The target is precorrin-2 dehydrogenase from Bacillaceae, possibly a single domain of it.

Target sequence: MTEMVPLVFSLQNKKIVIIGGGKIAFRKAKAFLKSGASITIISPHICDELKQLPTITWIKKYFEKDDLTNAHIVIAATNDKKINNFVKDCTTDFQWFNDVSNQNNSDFHTPAVVRRGDLIISVSTSGKSPVLSKKIKKELETYFDDHYSEIVNDYASERKKTVVE

Starting minibinder: RSKLEKEFDQLMEEIMEIAFELFEKFMKSGDEELGEEFMREFMSLMMDEGSDFEEDFFDLMSDYEKEFRKLNQ

Co-folded model of the target and the binder:
Amino acid sequence: MTEMVPLVFSLQNKKIVIIGGGKIAFRKAKAFLKSGASITIISPHICDELKQLPTITWIKKYFEKDDLTNAHIVIAATNDKKINNFVKDCTTDFQWFNDVSNQNNSDFHTPAVVRRGDLIISVSTSGKSPVLSKKIKKELETYFDDHYSEIVNDYASERKKTVVE
Amino acid sequence: RSKLEKEFDQLMEEIMEIAFELFEKFMKSGDEELGEEFMREFMSLMMDEGSDFEEDFFDLMSDYEKEFRKLNQ
Repeated sequence: MTEMVPLVFSLQNKKIVIIGGGKIAFRKAKAFLKSGASITIISPHICDELKQLPTITWIKKYFEKDDLTNAHIVIAATNDKKINNFVKDCTTDFQWFNDVSNQNNSDFHTPAVVRRGDLIISVSTSGKSPVLSKKIKKELETYFDDHYSEIVNDYASERKKTVVE
Repeated sequence: RSKLEKEFDQLMEEIMEIAFELFEKFMKSGDEELGEEFMREFMSLMMDEGSDFEEDFFDLMSDYEKEFRKLNQ
């Protein structure tokens, strides 16, 4: 049996290409805005929300295989399953692919996330119950409130003192 | 359980009801393509573990309610 493996990535200077320009593409672009990755949207049209995102590159065209050149992450986010499948067929083995319409056809999923400064808590049911993941996220948000960003910093300062001393 | 667990279940029920009501509005008005598009977007939001579903749901509802009003004015 193949288990899902949780990883925490630094995407600084990585290239993300999103195929599609609707609300699904917007939500995916929004999830990576602060990652340090470049985000390119390939679509003949984009929604107003995408137009307002900072640092997004929009290329106004229909998708072609060469649009994936040098991409590290490829996200198929169109309303057309045939197009999404074609995007996957154009990816190389070295590109990490997500099809928003078919998580079983994807190399990775984005989990439910609680962020408190540098503290990251992620919840995944391996795609079995997204509603349960959301429910658990809400419970964790209550227990790990906003003070935890300071708590992480406090523990980092104590470690720094211990190492020097 | 907890009060928070009960409140979440109630929120989810309300969200499902509100989404279905808007879908039915589109279907009854003859705007079937927009109704199907709305339901597809809503299901995508619900099935995505990584979505911030409360904020994204309100944005989704606002956008489609505006479209419904435009088309049925």

All structures and binding effects described here are predictions, not measurements.

The first candidate changes binder aspartate 9 to asparagine and is predicted to bind about as tightly as the starting design, which remains the reference. The salt bridge to target Lys135 disappears, perhaps tolerably because binder Glu5 also pairs with that lysine.

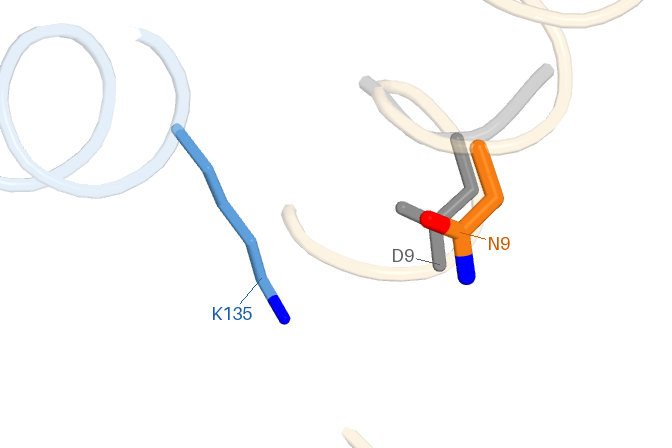
Aspartate 9 to asparagine beside target Lys135, with the old side chain gray, the new one orange and target residues blue. Only one of the repeated predictions is pictured each time, with dashes for its possible hydrogen bonds; some don't hold up in repeat predictions, and the text doesn't count them.

Changing glycine 50 to serine, in the binder's loop, is computed to be neutral. Serine trades a backbone hydrogen bond with target Thr110 for packing and another hydrogen bond there, while binder Glu49 loses its backbone link to target Ala112.

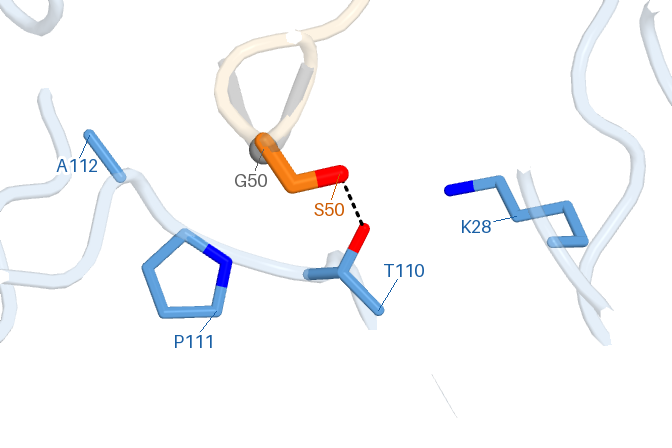
Glycine 50 to serine, with target Thr110, Pro111 and Ala112.

With arginine 40 to tyrosine in the second helix, predicted stability hardly moves. Arginine only grazes target Asn79, whereas tyrosine lies against target Asn79, Lys81 and Ser101 and hydrogen-bonds to Asn84 and Ser101. The binder's Glu5 salt bridge is lost, possibly offsetting these gains.

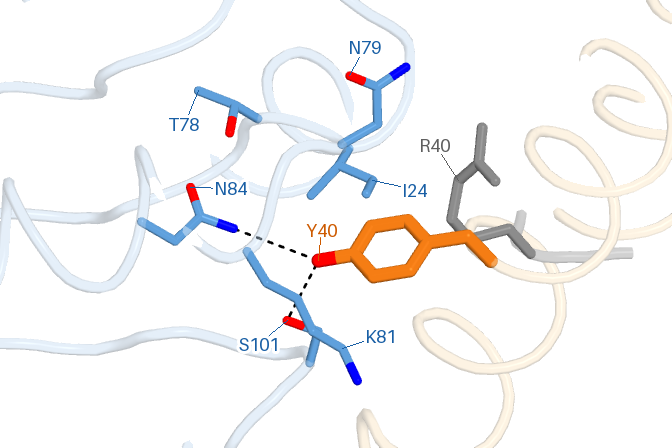
Arginine 40 to tyrosine, with target Asn79, Lys81, Asn84 and Ser101.

Serine 44 to isoleucine, one turn along that helix, is predicted to stabilize the complex. Serine rests against target Ile24 alone, but isoleucine also reaches Asn79, Val100 and Ser101, and binder Glu41 gains a hydrogen bond to Asn79. The branched hydrocarbon probably fills this partly nonpolar patch better. This candidate becomes the reference.

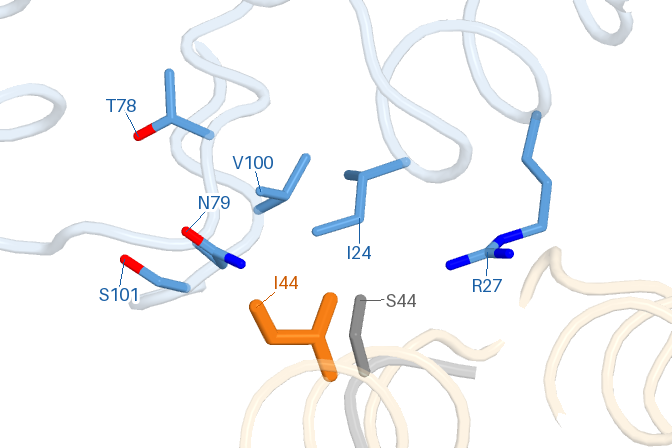
Serine 44 to isoleucine, with target Ile24, Asn79, Val100 and Ser101.

Replacing loop serine 51 with alanine leaves predicted binding essentially unchanged. Both residues merely brush target Lys134, so the hydroxyl seems to add little at this stage.

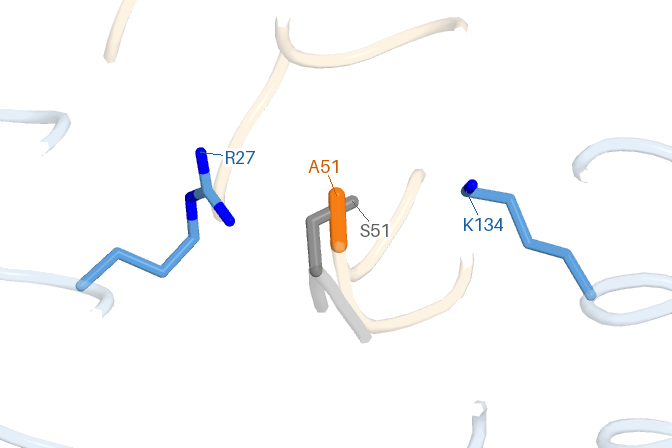
Serine 51 to alanine, with target Arg27 and Lys134.

The next candidate combines glutamate 41 to arginine, methionine 46 to alanine and aspartate 59 to lysine. It is expected to be a far weaker binder, and no reliable bound arrangement emerges. In the reference, Glu41 hydrogen-bonds to target Asn79, while the other two make only glancing contacts. Reversing charges near a lysine-rich surface may hurt, but no replacement can be singled out.

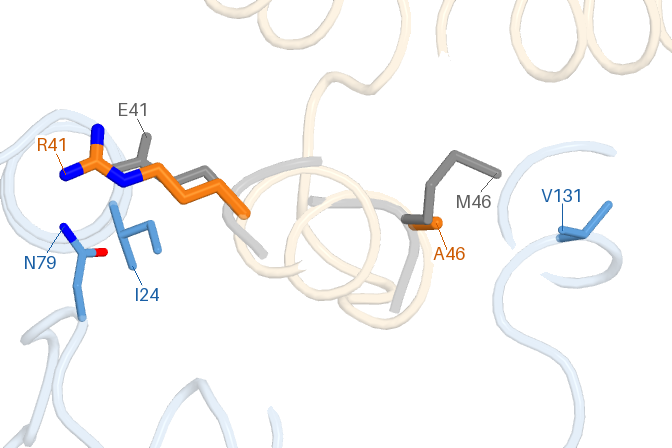
Glutamate 41 to arginine and methionine 46 to alanine, with target Ile24, Asn79 and Val131.

Together, glutamate 5 to lysine and glutamate 49 to asparagine are computed to be unfavorable. Lys5 still lies against target Lys135, now with a like charge. In the loop, Glu49 hydrogen-bonds to target Ser124, Thr125 and Ser133, whereas the shorter asparagine keeps only Ser133 of these and turns to the Thr110 backbone. Either change could be responsible.

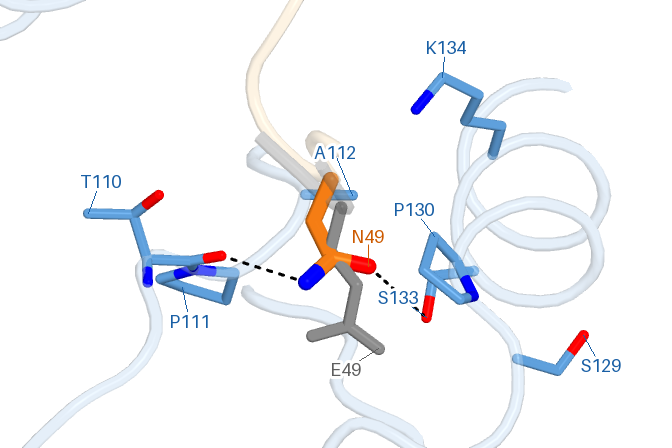
Glutamate 49 to asparagine, with target Thr110, Pro111, Pro130 and Ser133.

Serine 2 to threonine makes no appreciable difference to predicted binding. Near the binder's amino terminus, neither residue holds a lasting contact with the target in this comparison.

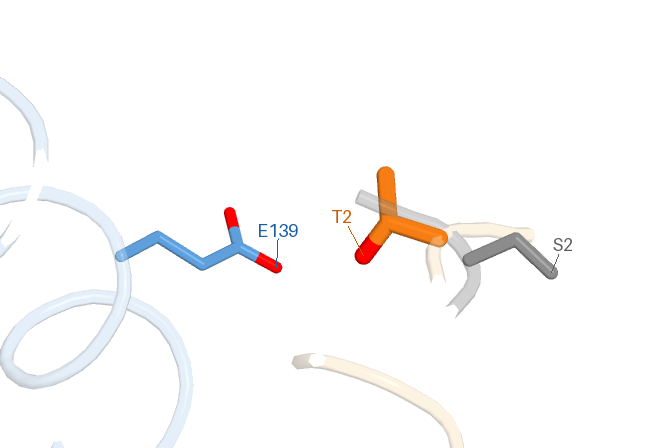
Serine 2 to threonine, with target Glu139.

A candidate carrying arginine 40 to aspartate, glutamate 49 to glutamine and aspartate 63 to asparagine is predicted to bind much more weakly, with its placement on the target uncertain. It removes the charge from Glu49's hydrogen-bond network and from Asp63, the third-helix partner of target Lys23. Those losses are plausible causes, though neither is tested alone.

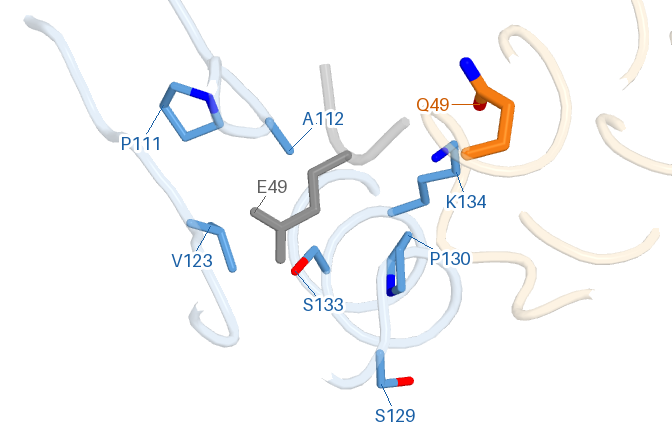
Glutamate 49 to glutamine, laid onto the reference's pose, with target Pro111, Pro130 and Ser133.

Methionine 12 to tyrosine, arginine 40 to asparagine and phenylalanine 53 to leucine are jointly computed to be favorable. Tyr12 sits on target Val131 as methionine did, Asn40 gains a hydrogen bond to the target's Asn79 backbone, and Leu53 eases away from target Lys134. That lysine now hydrogen-bonds to binder Ser51, and the Glu5 salt bridge returns. Credit cannot be divided, and all three replacements enter the reference.

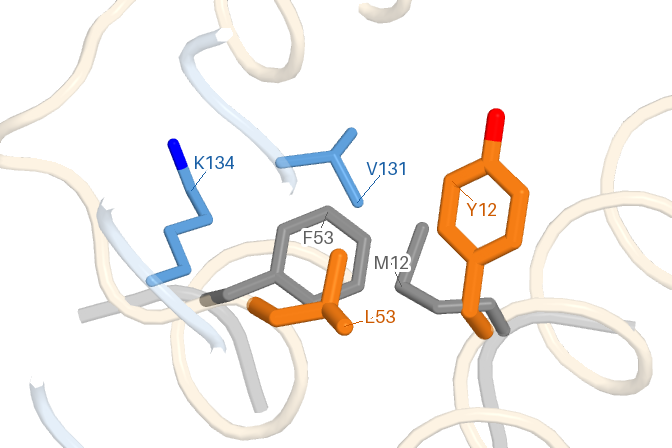
Methionine 12 to tyrosine and phenylalanine 53 to leucine, with target Val131 and Lys134.

Pairing arginine 1 to glutamine with glutamate 5 to glycine gives what is expected to be a stronger binder. Gln1 hydrogen-bonds to target Lys135, where arginine had no stable contact, while Gly5 gives up the salt bridge to that lysine. Removing an acid near target Glu139 may compensate, although the effects are not separated. Both are carried forward.

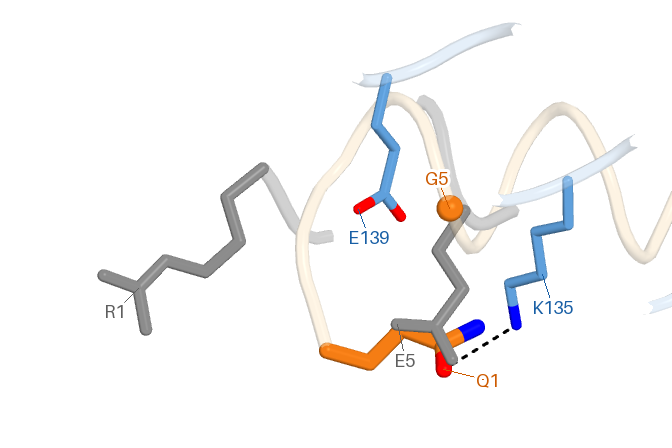
Arginine 1 to glutamine and glutamate 5 to glycine, with target Lys135 and Glu139.

Aspartate 9 to leucine, in the first helix, is predicted to destabilize the complex. A salt bridge with target Lys135 gives way to nonpolar packing. Since asparagine was tolerated earlier, either this site prefers a polar residue or its charge matters more now that Glu5 is gone.

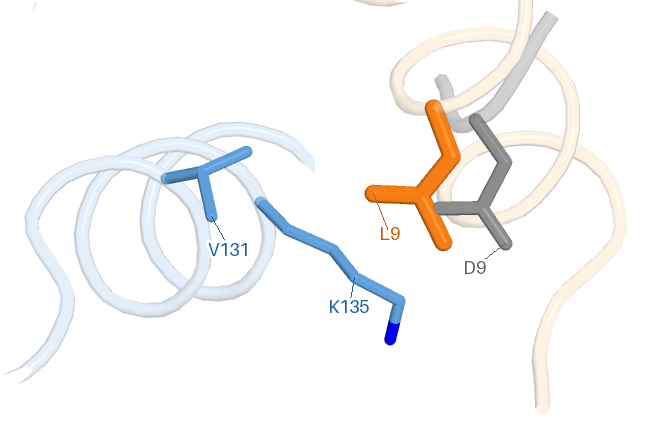
Aspartate 9 to leucine, with target Val131 and Lys135.

For asparagine 40 to aspartate, the computed effect is negligible. Asparagine only skims target Asn79 in the current reference, and aspartate makes no persistent contact, so little appears to be at stake.

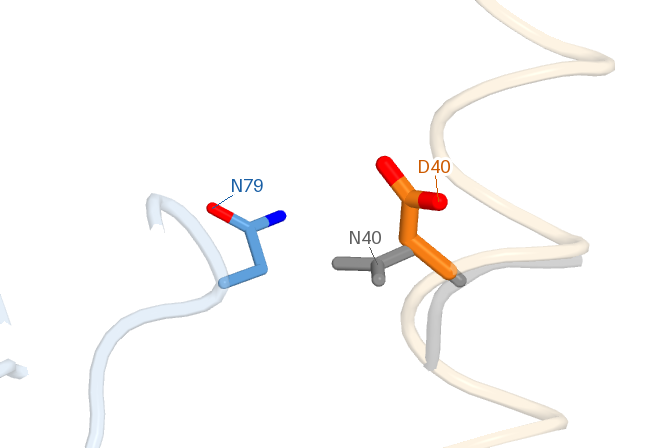
Asparagine 40 to aspartate, with target Asn79.

Introducing glutamine 1 to tyrosine, glutamate 41 to phenylalanine and glutamate 49 to phenylalanine is computed to be strongly unfavorable, and yields no trustworthy model of the complex. The replaced residues contacted target Lys135, Ile24 and the site around Ser124, respectively. Phenylalanine cannot reproduce Glu49's side-chain hydrogen bonds, a likely but unisolated cause.

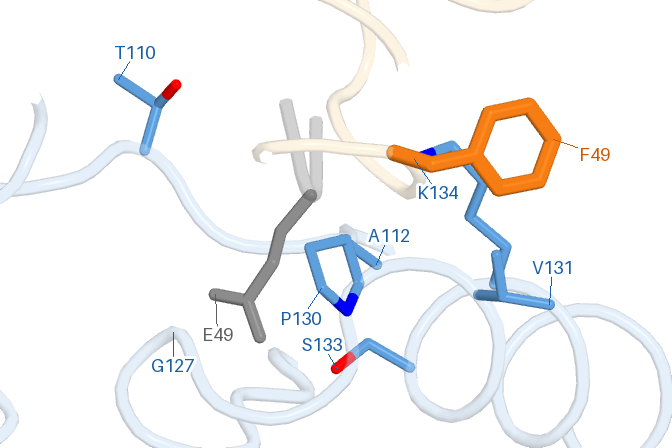
Glutamate 49 to phenylalanine, laid onto the reference's pose, with target Thr110, Ala112, Pro130 and Ser133.

Lengthening loop aspartate 48 to glutamate is expected to give a comparable binder. The salt bridge shifts from target Lys28 to Arg27, and the backbone hydrogen bond to target Lys134 survives. Either acid apparently finds a basic partner.

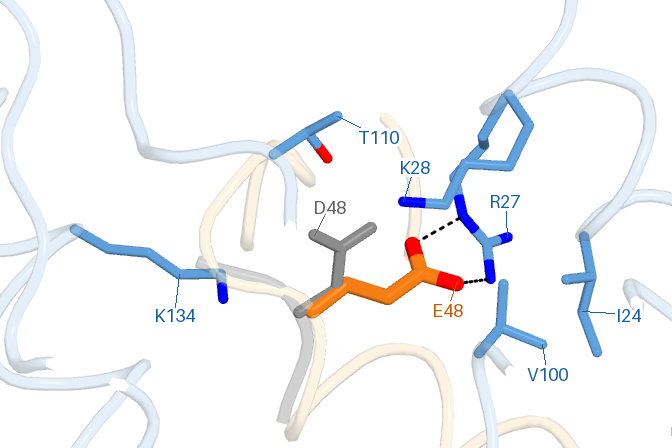
Aspartate 48 to glutamate, with target Arg27, Lys28 and Lys134.

With glycine 5 to tryptophan and isoleucine 44 to leucine, the candidate is predicted to bind more weakly. Where glycine made little contact, tryptophan leans on target Leu132 and Lys135 and hydrogen-bonds to Glu139. Leu44 keeps target Ile24 and Ser101 but loses Val100. A poorer fit at 44 or crowding at 5 could explain the result.

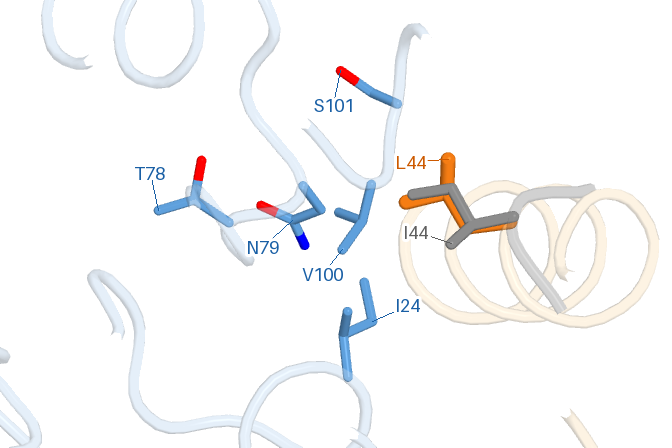
Isoleucine 44 to leucine, with target Ile24, Val100 and Ser101.

Phenylalanine 8 to isoleucine is predicted to destabilize the complex severely. From the first helix, the ring spans target Val131, Lys134, Lys135 and Lys138, but isoleucine reaches only the last two. The broad aromatic face probably covers the valine and the lysines' hydrocarbon stems as a smaller side chain cannot. New contacts from the binder's third helix do not make up for it.

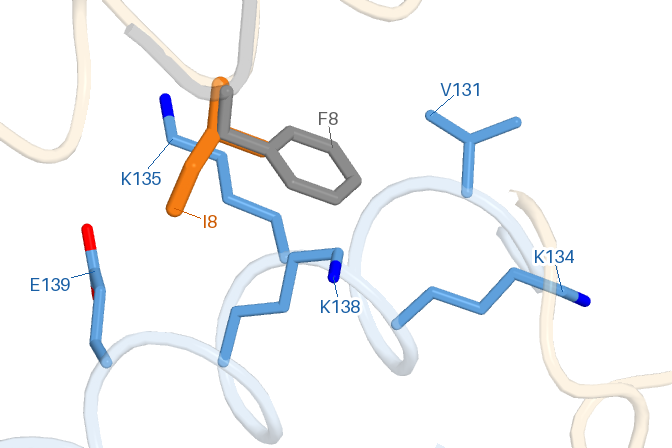
Phenylalanine 8 to isoleucine, with target Val131, Lys134, Lys135 and Lys138.

Shortening leucine 4 to alanine, also in the first helix, is computed to be favorable. Both residues rest against target Glu139, so the contacts do not explain the gain. This candidate becomes the reference.

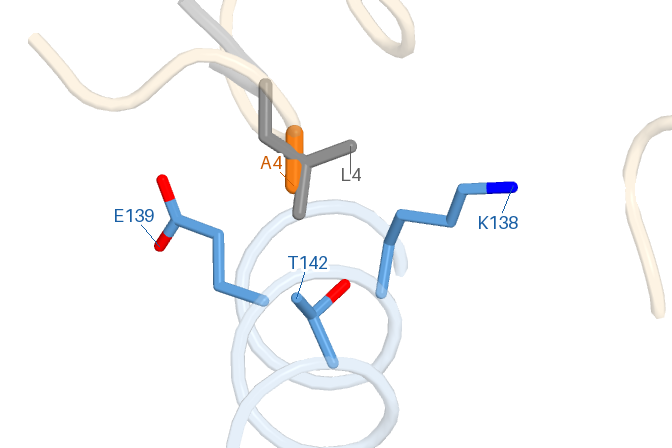
Leucine 4 to alanine, with target Lys138, Glu139 and Thr142.

That design is the best overall. It carries Gln1, Ala4, Gly5, Tyr12, Asn40, Ile44 and Leu53, has a confidently modelled interface, and is predicted to bind far more tightly than the start.

Final sequence: QSKAGKEFDQLYEEIMEIAFELFEKFMKSGDEELGEEFMNEFMILMMDEGSDLEEDFFDLMSDYEKEFRKLNQ

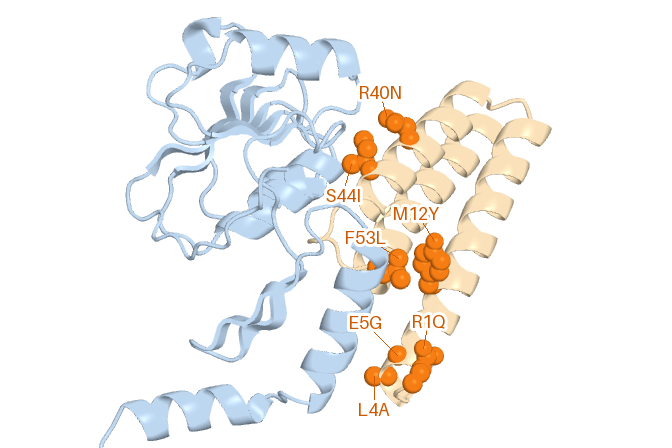
The final complex, with the target pale blue, the binder pale orange and side chains that differ from the start as orange spheres.

For this target, the predictions favor an aromatic ring at binder position 8, spread across target Val131 and the nearby lysines, and isoleucine at 44, against target Ile24 and Val100. They also favor keeping binder Glu49 among target Ser124, Thr125 and Ser133: every candidate lacking it fares worse, though always with other replacements present. Acids at binder positions 9, 48 and 63 complement target Lys135, Lys28 or Arg27, and Lys23, respectively. Alanine is preferred to leucine at 4, and glycine at 5 works alongside Gln1. Positions 2, 40, 50 and 51 tolerate the single replacements tried.

The predictions argue against isoleucine at 8, leucine at 9, and combinations that strip acids from the binder's contact face. Added bulk is no sure gain either, since the extra contacts of Tyr40 bring no computed benefit.